Substitutions in a Nanobody Against a Bacteroidota Monooxygenase

Our target was an antibiotic biosynthesis monooxygenase from Bacteroidota, or possibly one domain of it: MNKKEIYVYAKWQVKVGKLNDVLQIMKEASQKSAEEKGNLFYKIHQSKTDENTLILFEGYENESAVESHRNSEHYKTLVLEQVLPLLENREVIVMNSLF

Our starting nanobody, numbered sequentially along its chain, was: DVQLVESGGGLVQAGGSLRLSCAASGFTYIKALEYWGRQAPGKGREWVSGIYVDDLKTYYADSVKGRFTISRDNAKNTLYLQMNNLKPEDTALYYCARIELTVGLPEYWGQGTQVTVSS

Predicted starting complex, target first:
Amino acid sequence: MNKKEIYVYAKWQVKVGKLNDVLQIMKEASQKSAEEKGNLFYKIHQSKTDENTLILFEGYENESAVESHRNSEHYKTLVLEQVLPLLENREVIVMNSLF
Amino acid sequence: DVQLVESGGGLVQAGGSLRLSCAASGFTYIKALEYWGRQAPGKGREWVSGIYVDDLKTYYADSVKGRFTISRDNAKNTLYLQMNNLKPEDTALYYCARIELTVGLPEYWGQGTQVTVSS
Repeated sequence: MNKKEIYVYAKWQVKVGKLNDVLQIMKEASQKSAEEKGNLFYKIHQSKTDENTLILFEGYENESAVESHRNSEHYKTLVLEQVLPLLENREVIVMNSLF
Repeated sequence: DVQLVESGGGLVQAGGSLRLSCAASGFTYIKALEYWGRQAPGKGREWVSGIYVDDLKTYYADSVKGRFTISRDNAKNTLYLQMNNLKPEDTALYYCARIELTVGLPEYWGQGTQVTVSS
């Protein structure tokens, strides 16, 4: 088992009328996140039944890579400062790989 | 035990001022974003203002820019929101929240303090 690898699930409930704004911001944020040294992948999915529900699935080499991501300029300026105000709700689950 | 506790809400006339406080306890890591949000009856939550705990950099929603000032006293571990020139549309339950920038720590928020602005 890869006990060092960390995976992140995030569910974003986007405010009505703000989806395009969030998607525009996340084009840059996802590209920069995927370019981080310790990033394994950074994928954004839209619910087929609720267009304003986005699911992010992210992979990182270890805990240090996740911490570097959360402290990066692009995470702070794009996700925390620009996307967070456009969300109705947000859920984040940090996960170990089991098998 | 981790807590965020808001205080300072109340009834105020339009054009008046209030200062909200959010006392934080049980936190040992300083890399965090703390913010104020609000929720009016029958409406969704609205983000109001945020501050980074370590460098005290601040951000504001356009609807409050110039009227509200967020600050933090790190010695008292207390977040503040100074609200000036209050309007009836500022009426809401105001809550503070904290996002830790470390692995595995959840987002924290308080129960809220009511602000009611009469015309």

All the structures and outcomes that follow were computed rather than measured.

We began with E34M, in the nanobody's CDR1 loop, where the glutamate had no lasting contact with the target. Set against the starting design, the variant's predicted binding was far inferior, and it was dropped. The methionine made no lasting contact either, so the contacts do not explain the loss.

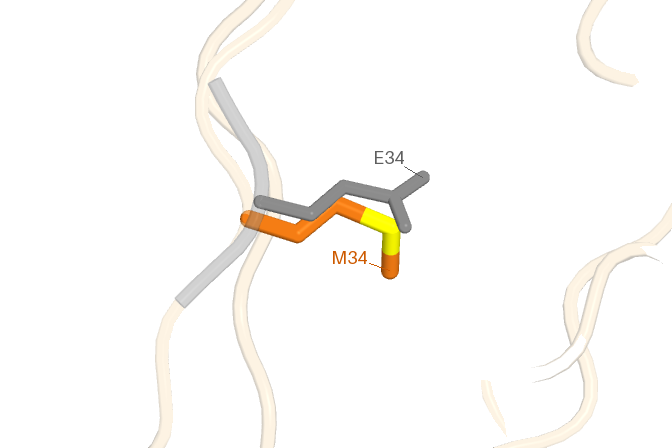
E34M in close-up, with the old side chain gray and the new one orange; target residues, blue in these views, are too distant to appear here. Throughout, dashed lines are the polar contacts of just the one model drawn; a bond that most other predictions lack is treated as absent in the text.

The next step combined I30S in CDR1 with L105G and P106K in CDR3. Of the old residues, only L105 reached the target, grazing its R70. Binding was predicted to get stronger, and this variant became the running best. G105 still grazed R70, while S30 and K106 found no regular partner. Replacing leucine and proline may have let the loop settle more comfortably, but we cannot credit any one substitution.

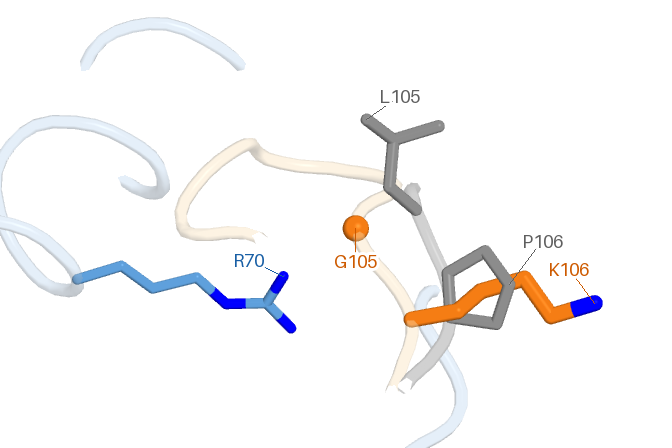
L105G and P106K, shown with target R70.

Then came I99F in CDR3, where the isoleucine lay just within reach of target L80, L84 and R90. This substitution tended to worsen predicted binding, so we kept isoleucine. The phenylalanine rested against target Y75, L80 and R90, but binder V103 lost its backbone hydrogen bond to target R70. The ring may have made room for itself by displacing the loop.

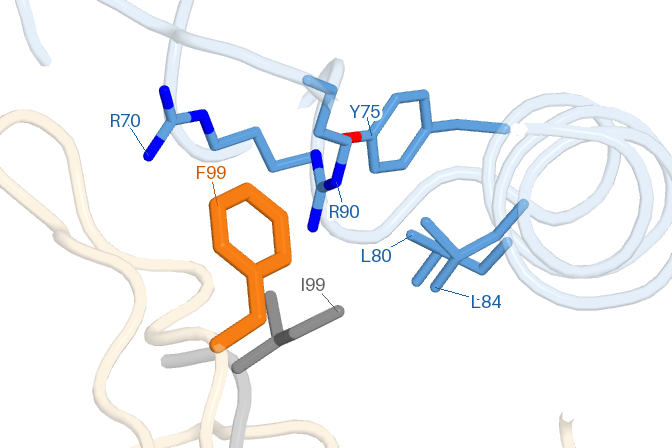
I99F among target R70, Y75, L80, L84 and R90.

Y35L replaced a CDR1 tyrosine that lay against target L84. With it, the modelled complex seemed more loosely bound, and the tyrosine stayed. The shorter leucine fell out of contact, and the backbone bond from binder V103 to target R70 disappeared again. Binder K31 gained a salt bridge to target E67, apparently too little to compensate.

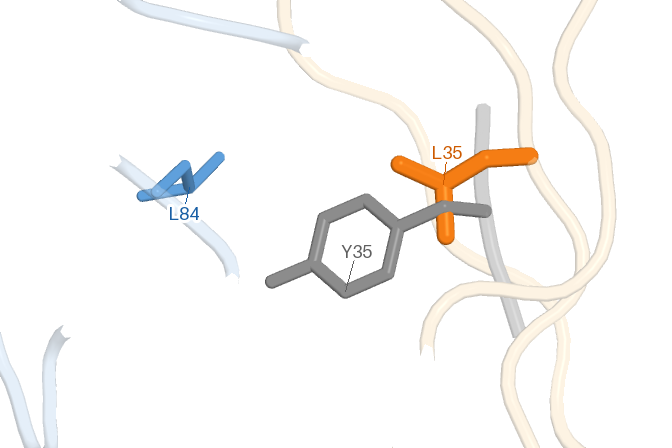
Y35L, shown with target L84.

V103I enlarged a CDR3 valine that sat against target E63 and V66 and made that backbone bond to R70. Compared with the running best, its predicted binding was about the same, so valine remained. Isoleucine kept those contacts and also reached target I6 and V94, which suggests that extra hydrophobic contact here was worth little.

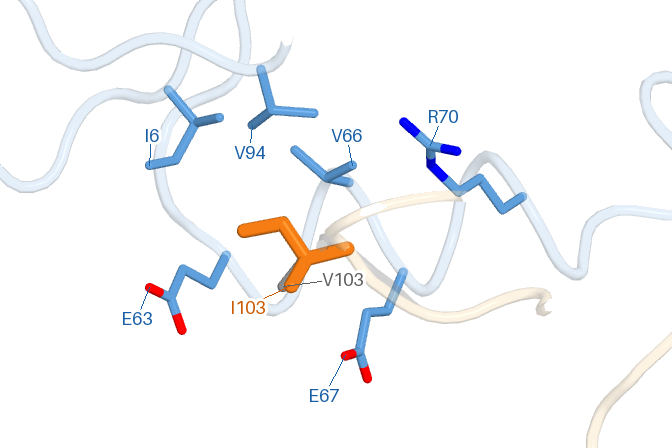
V103I among target I6, E63, V66, E67, R70 and V94.

L33W, Y59R and V103G changed all three CDRs together. L33 had leaned on target L80, Y59 on target E81, and V103 on target E63 and V66. Binding was expected to get neither stronger nor weaker, and the running best stood. W33 covered target L80 and E81, R59 formed a salt bridge with that glutamate, and G103 kept only the backbone bond to target R70. Another backbone bond to R70 shifted from binder T102 to G104. Gains and losses may have cancelled.

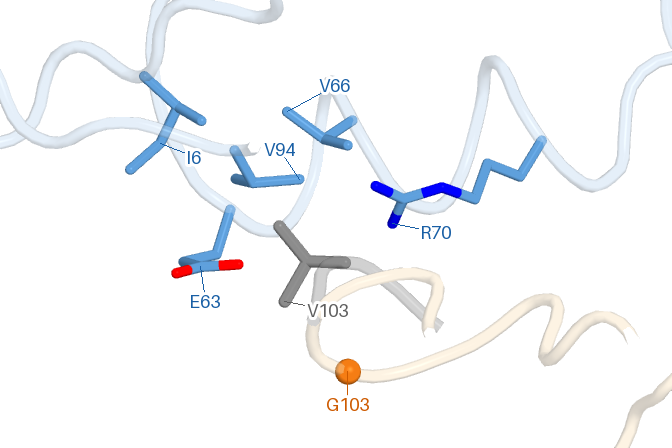
V103G, shown with target I6, E63, V66, R70 and V94.

Now consider G104E, at a CDR3 glycine that only brushed target R70. It tended to improve predicted binding and was carried into the running best. The glutamate itself merely skimmed target R70, V92 and V94, but binder L101 now nestled against target N71. A negative charge near an arginine may have helped, or replacing glycine may have steadied the loop.

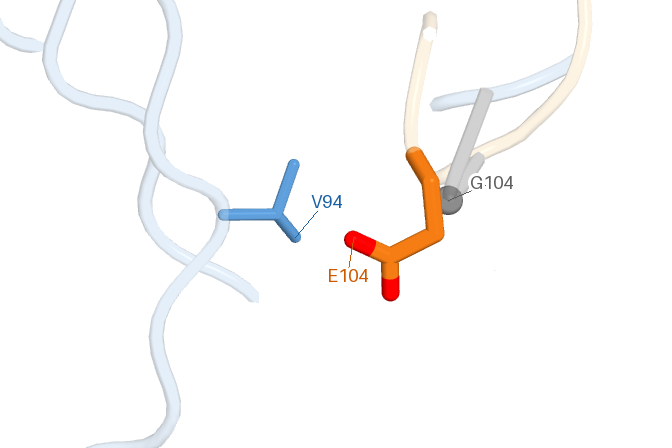
G104E, shown with target V94.

L101I altered that same CDR3 leucine, which both touched target N71 and made a backbone hydrogen bond to it. With this substitution, the complex was predicted to be more loosely bound, and we kept leucine. Isoleucine lay against target R70 and N71 without the backbone bond, and binder Y29 lost its hydrogen bond to target E67. Branching so close to the main chain may have disturbed the loop's fit.

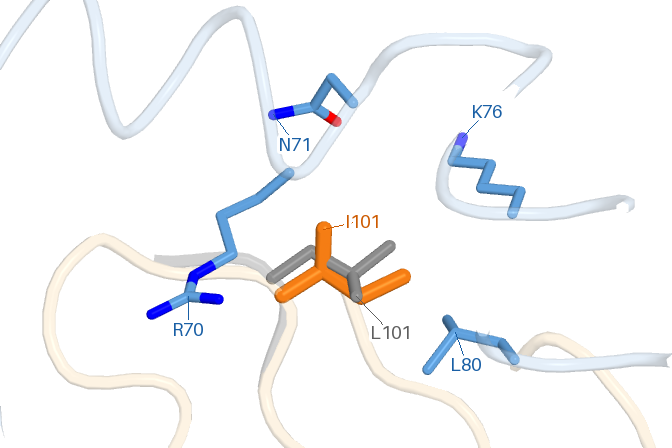
L101I among target R70, N71, K76 and L80.

Next door, T102G removed the side chain of a threonine that made a backbone hydrogen bond to target R70. Set against the running best, the variant was indistinguishable in computed binding and was not taken up. Glycine preserved the bond, although binder L101 eased away from target N71. The main chain probably mattered more than the side chain here.

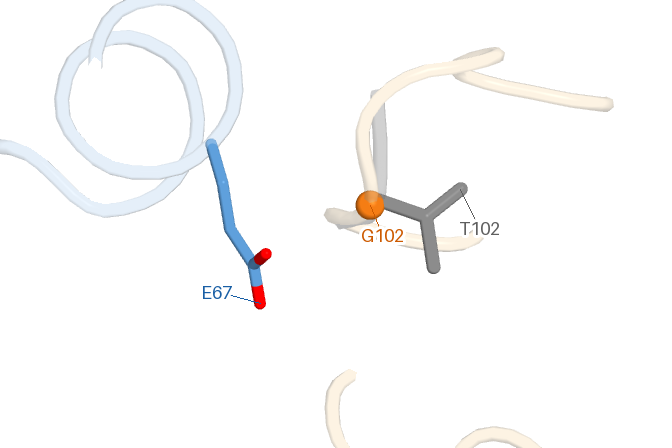
T102G, shown with target E67.

I99L returned to the isoleucine at the fringe of target L80, L84 and R90. The predicted effect was binding neither stronger nor weaker, so I99 stayed. Leucine settled against target R90, but binder Y35 and L101 lost their close fit to target L84 and N71, and binder Y52 lost its hydrogen bond to the backbone of target K76. A residue of the same size was perhaps easier to accommodate than phenylalanine.

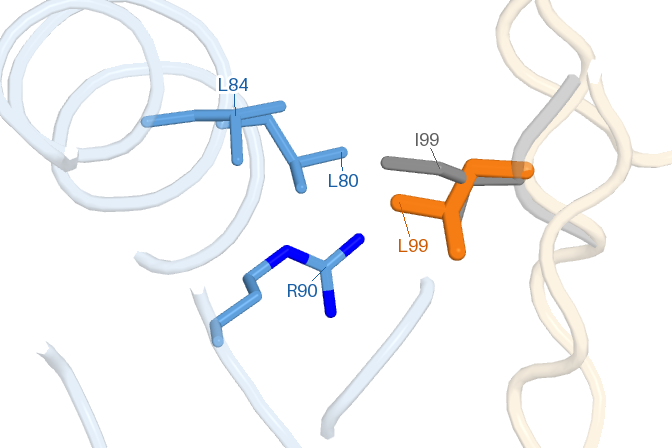
I99L beside target L80, L84 and R90.

Consider next L101H, again at the leucine lying against target N71. It tended to worsen modelled binding and was set aside. Yet histidine kept the backbone bond, added a hydrogen bond to N71 and reached target R70, K76 and L80, while binder K57 gained a salt bridge to target E81. These contacts do not account for the result, though burying a polar ring may have cost more than it returned.

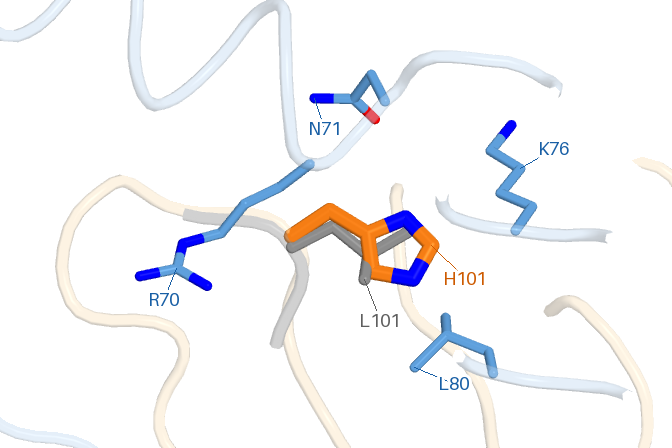
L101H among target R70, N71, K76 and L80.

E104G, G105L and K106P together restored the starting CDR3. E104 had skimmed target R70, V92 and V94, G105 had grazed R70, and K106 had no regular partner. With these reversions, the modelled complex seemed much more loosely bound, and they were discarded. The restored residues made little or no contact. Backbone bonds appeared from binder R45 to target E88 and from binder E100 to target R70, but binder Y52 lost its bond to target K76, and binder L101 its close fit to target N71. Since I30S was still present, the earlier progress evidently depended on this CDR3 stretch, perhaps through its shape.

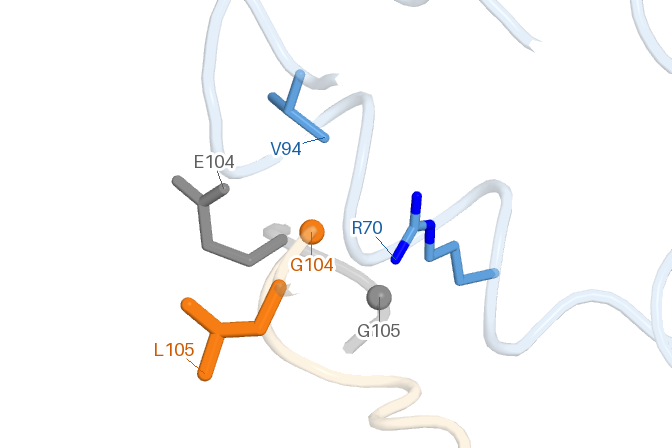
E104G and G105L, shown with target R70 and V94.

Another step joined Y52S and Y59R in CDR2 with E107N in CDR3. Y52 had touched and hydrogen-bonded to target K76 and E81, Y59 had rested on E81, and E107 had formed a salt bridge with target R90. Against the running best, predicted binding was far inferior, and nothing was kept. The nanobody could not be placed reliably, so we have no new contacts to read. Losing the Y52 ring or the salt bridge is a plausible cause, but neither was isolated.

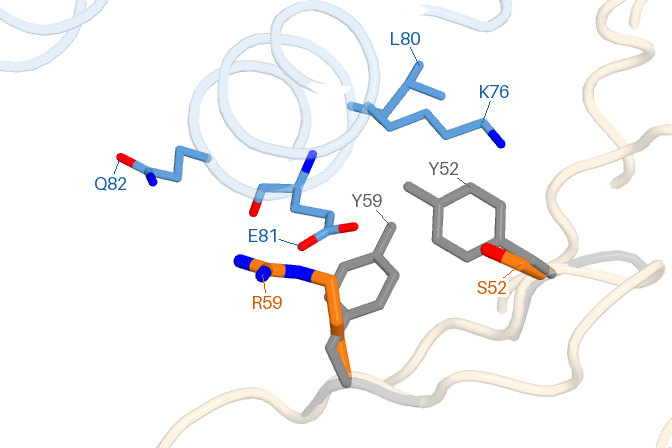
Y52S and Y59R, with the variant laid onto the earlier design's pose, beside target K76, L80, E81 and Q82.

Y35H, Y59A and G105R came next. The tyrosines had lain against target L84 and E81, respectively, and the glycine had brushed target R70. The expected effect was much weaker binding, leaving the running best unchanged. The binding geometry was again too uncertain to interpret. Smaller replacements for the tyrosines may have left gaps, and the new arginine may have been repelled by target R70 and R90.

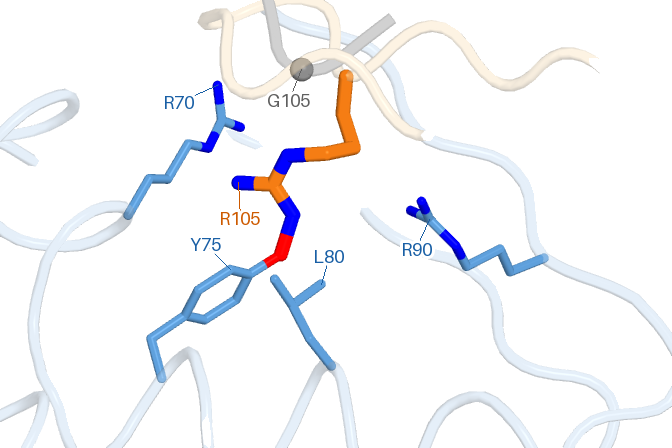
G105R, shown with target R70, Y75, L80 and R90.

Take Y52W, at the CDR2 tyrosine bonded to target E81 and the backbone of target K76. It tended to leave predicted binding alone, and tyrosine was retained. Tryptophan touched both residues and target L80 as well, keeping the bond to E81 but not to K76. Binder R45 gained a backbone bond to target E88, and binder L101 reached target K76. Another aromatic hydrogen-bond donor could apparently do a similar job.

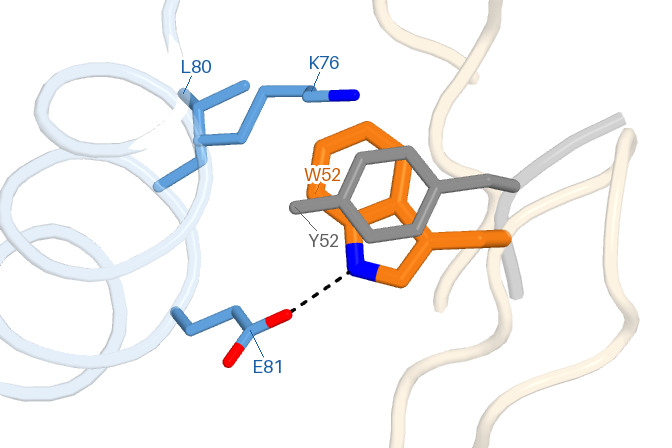
Y52W beside target K76, L80 and E81.

Y29H replaced the CDR1 tyrosine that hydrogen-bonded to target E67. With it, the computed complex seemed about as tightly bound, and the running best stood. Histidine had no lasting contact, and binder L101 eased away from target N71. The bond to E67 therefore looked dispensable.

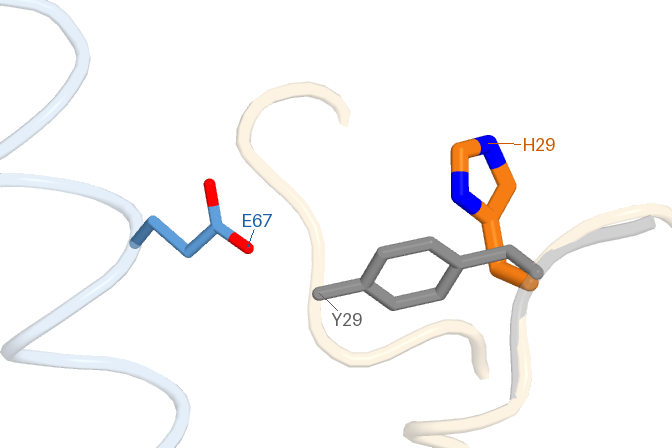
Y29H, shown with target E67.

Y52E, Y59H and T102S changed the CDR2 tyrosines lying over target K76 and E81, along with the threonine bonded to target R70. Set against the running best, the variant's predicted binding was far inferior, and it was dropped. E52 formed a salt bridge with target K76 but sat near the like charge of target E73. H59 hardly reached target E81, while S102 kept the backbone bond. Gains elsewhere, including a salt bridge from binder K57 to target E73, did not rescue it. Repulsion and lost aromatic contact may both have contributed.

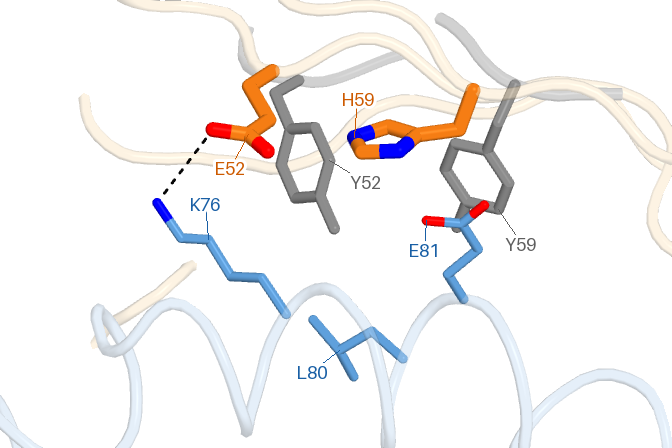
Y52E and Y59H beside target K76, L80 and E81.

The best design overall carried I30S, G104E, L105G and P106K. It had a confidently modelled interface and was predicted to bind far better than the start.

Its sequence was: DVQLVESGGGLVQAGGSLRLSCAASGFTYSKALEYWGRQAPGKGREWVSGIYVDDLKTYYADSVKGRFTISRDNAKNTLYLQMNNLKPEDTALYYCARIELTVEGKEYWGQGTQVTVSS

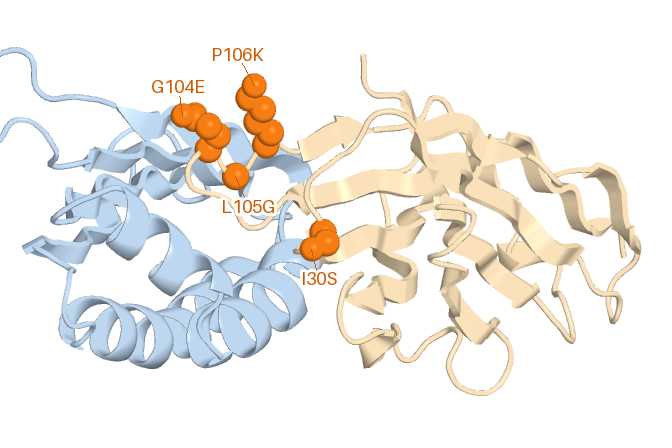
The whole final complex, with the target pale blue, the binder pale orange and the side chains that differ from the start as orange spheres.

So what did this target want from a binder? The predictions favored a CDR3 whose residues 101 to 103 made backbone hydrogen bonds to target R70 and N71, with leucine at 101 and an aliphatic residue at 99. The side chains at 102 and 103 were more forgiving. Glutamate, glycine and lysine at 104 to 106 were favored as a set, despite little direct contact. So were tyrosine at 35, against target L84, and an aromatic hydrogen-bond donor at 52, against target K76 and E81. The best design also placed binder L33 on target L80, Y59 on target E81, E107 by target R90, framework R45 by target K15 and E88, and framework W47 on target P85, though none of these was tested alone.

The predictions argued against methionine at binder position 34, leucine at 35, phenylalanine at 99, isoleucine or histidine at 101, and combinations that removed interface tyrosines in pairs. Added contacts alone were a poor guide to stronger predicted binding.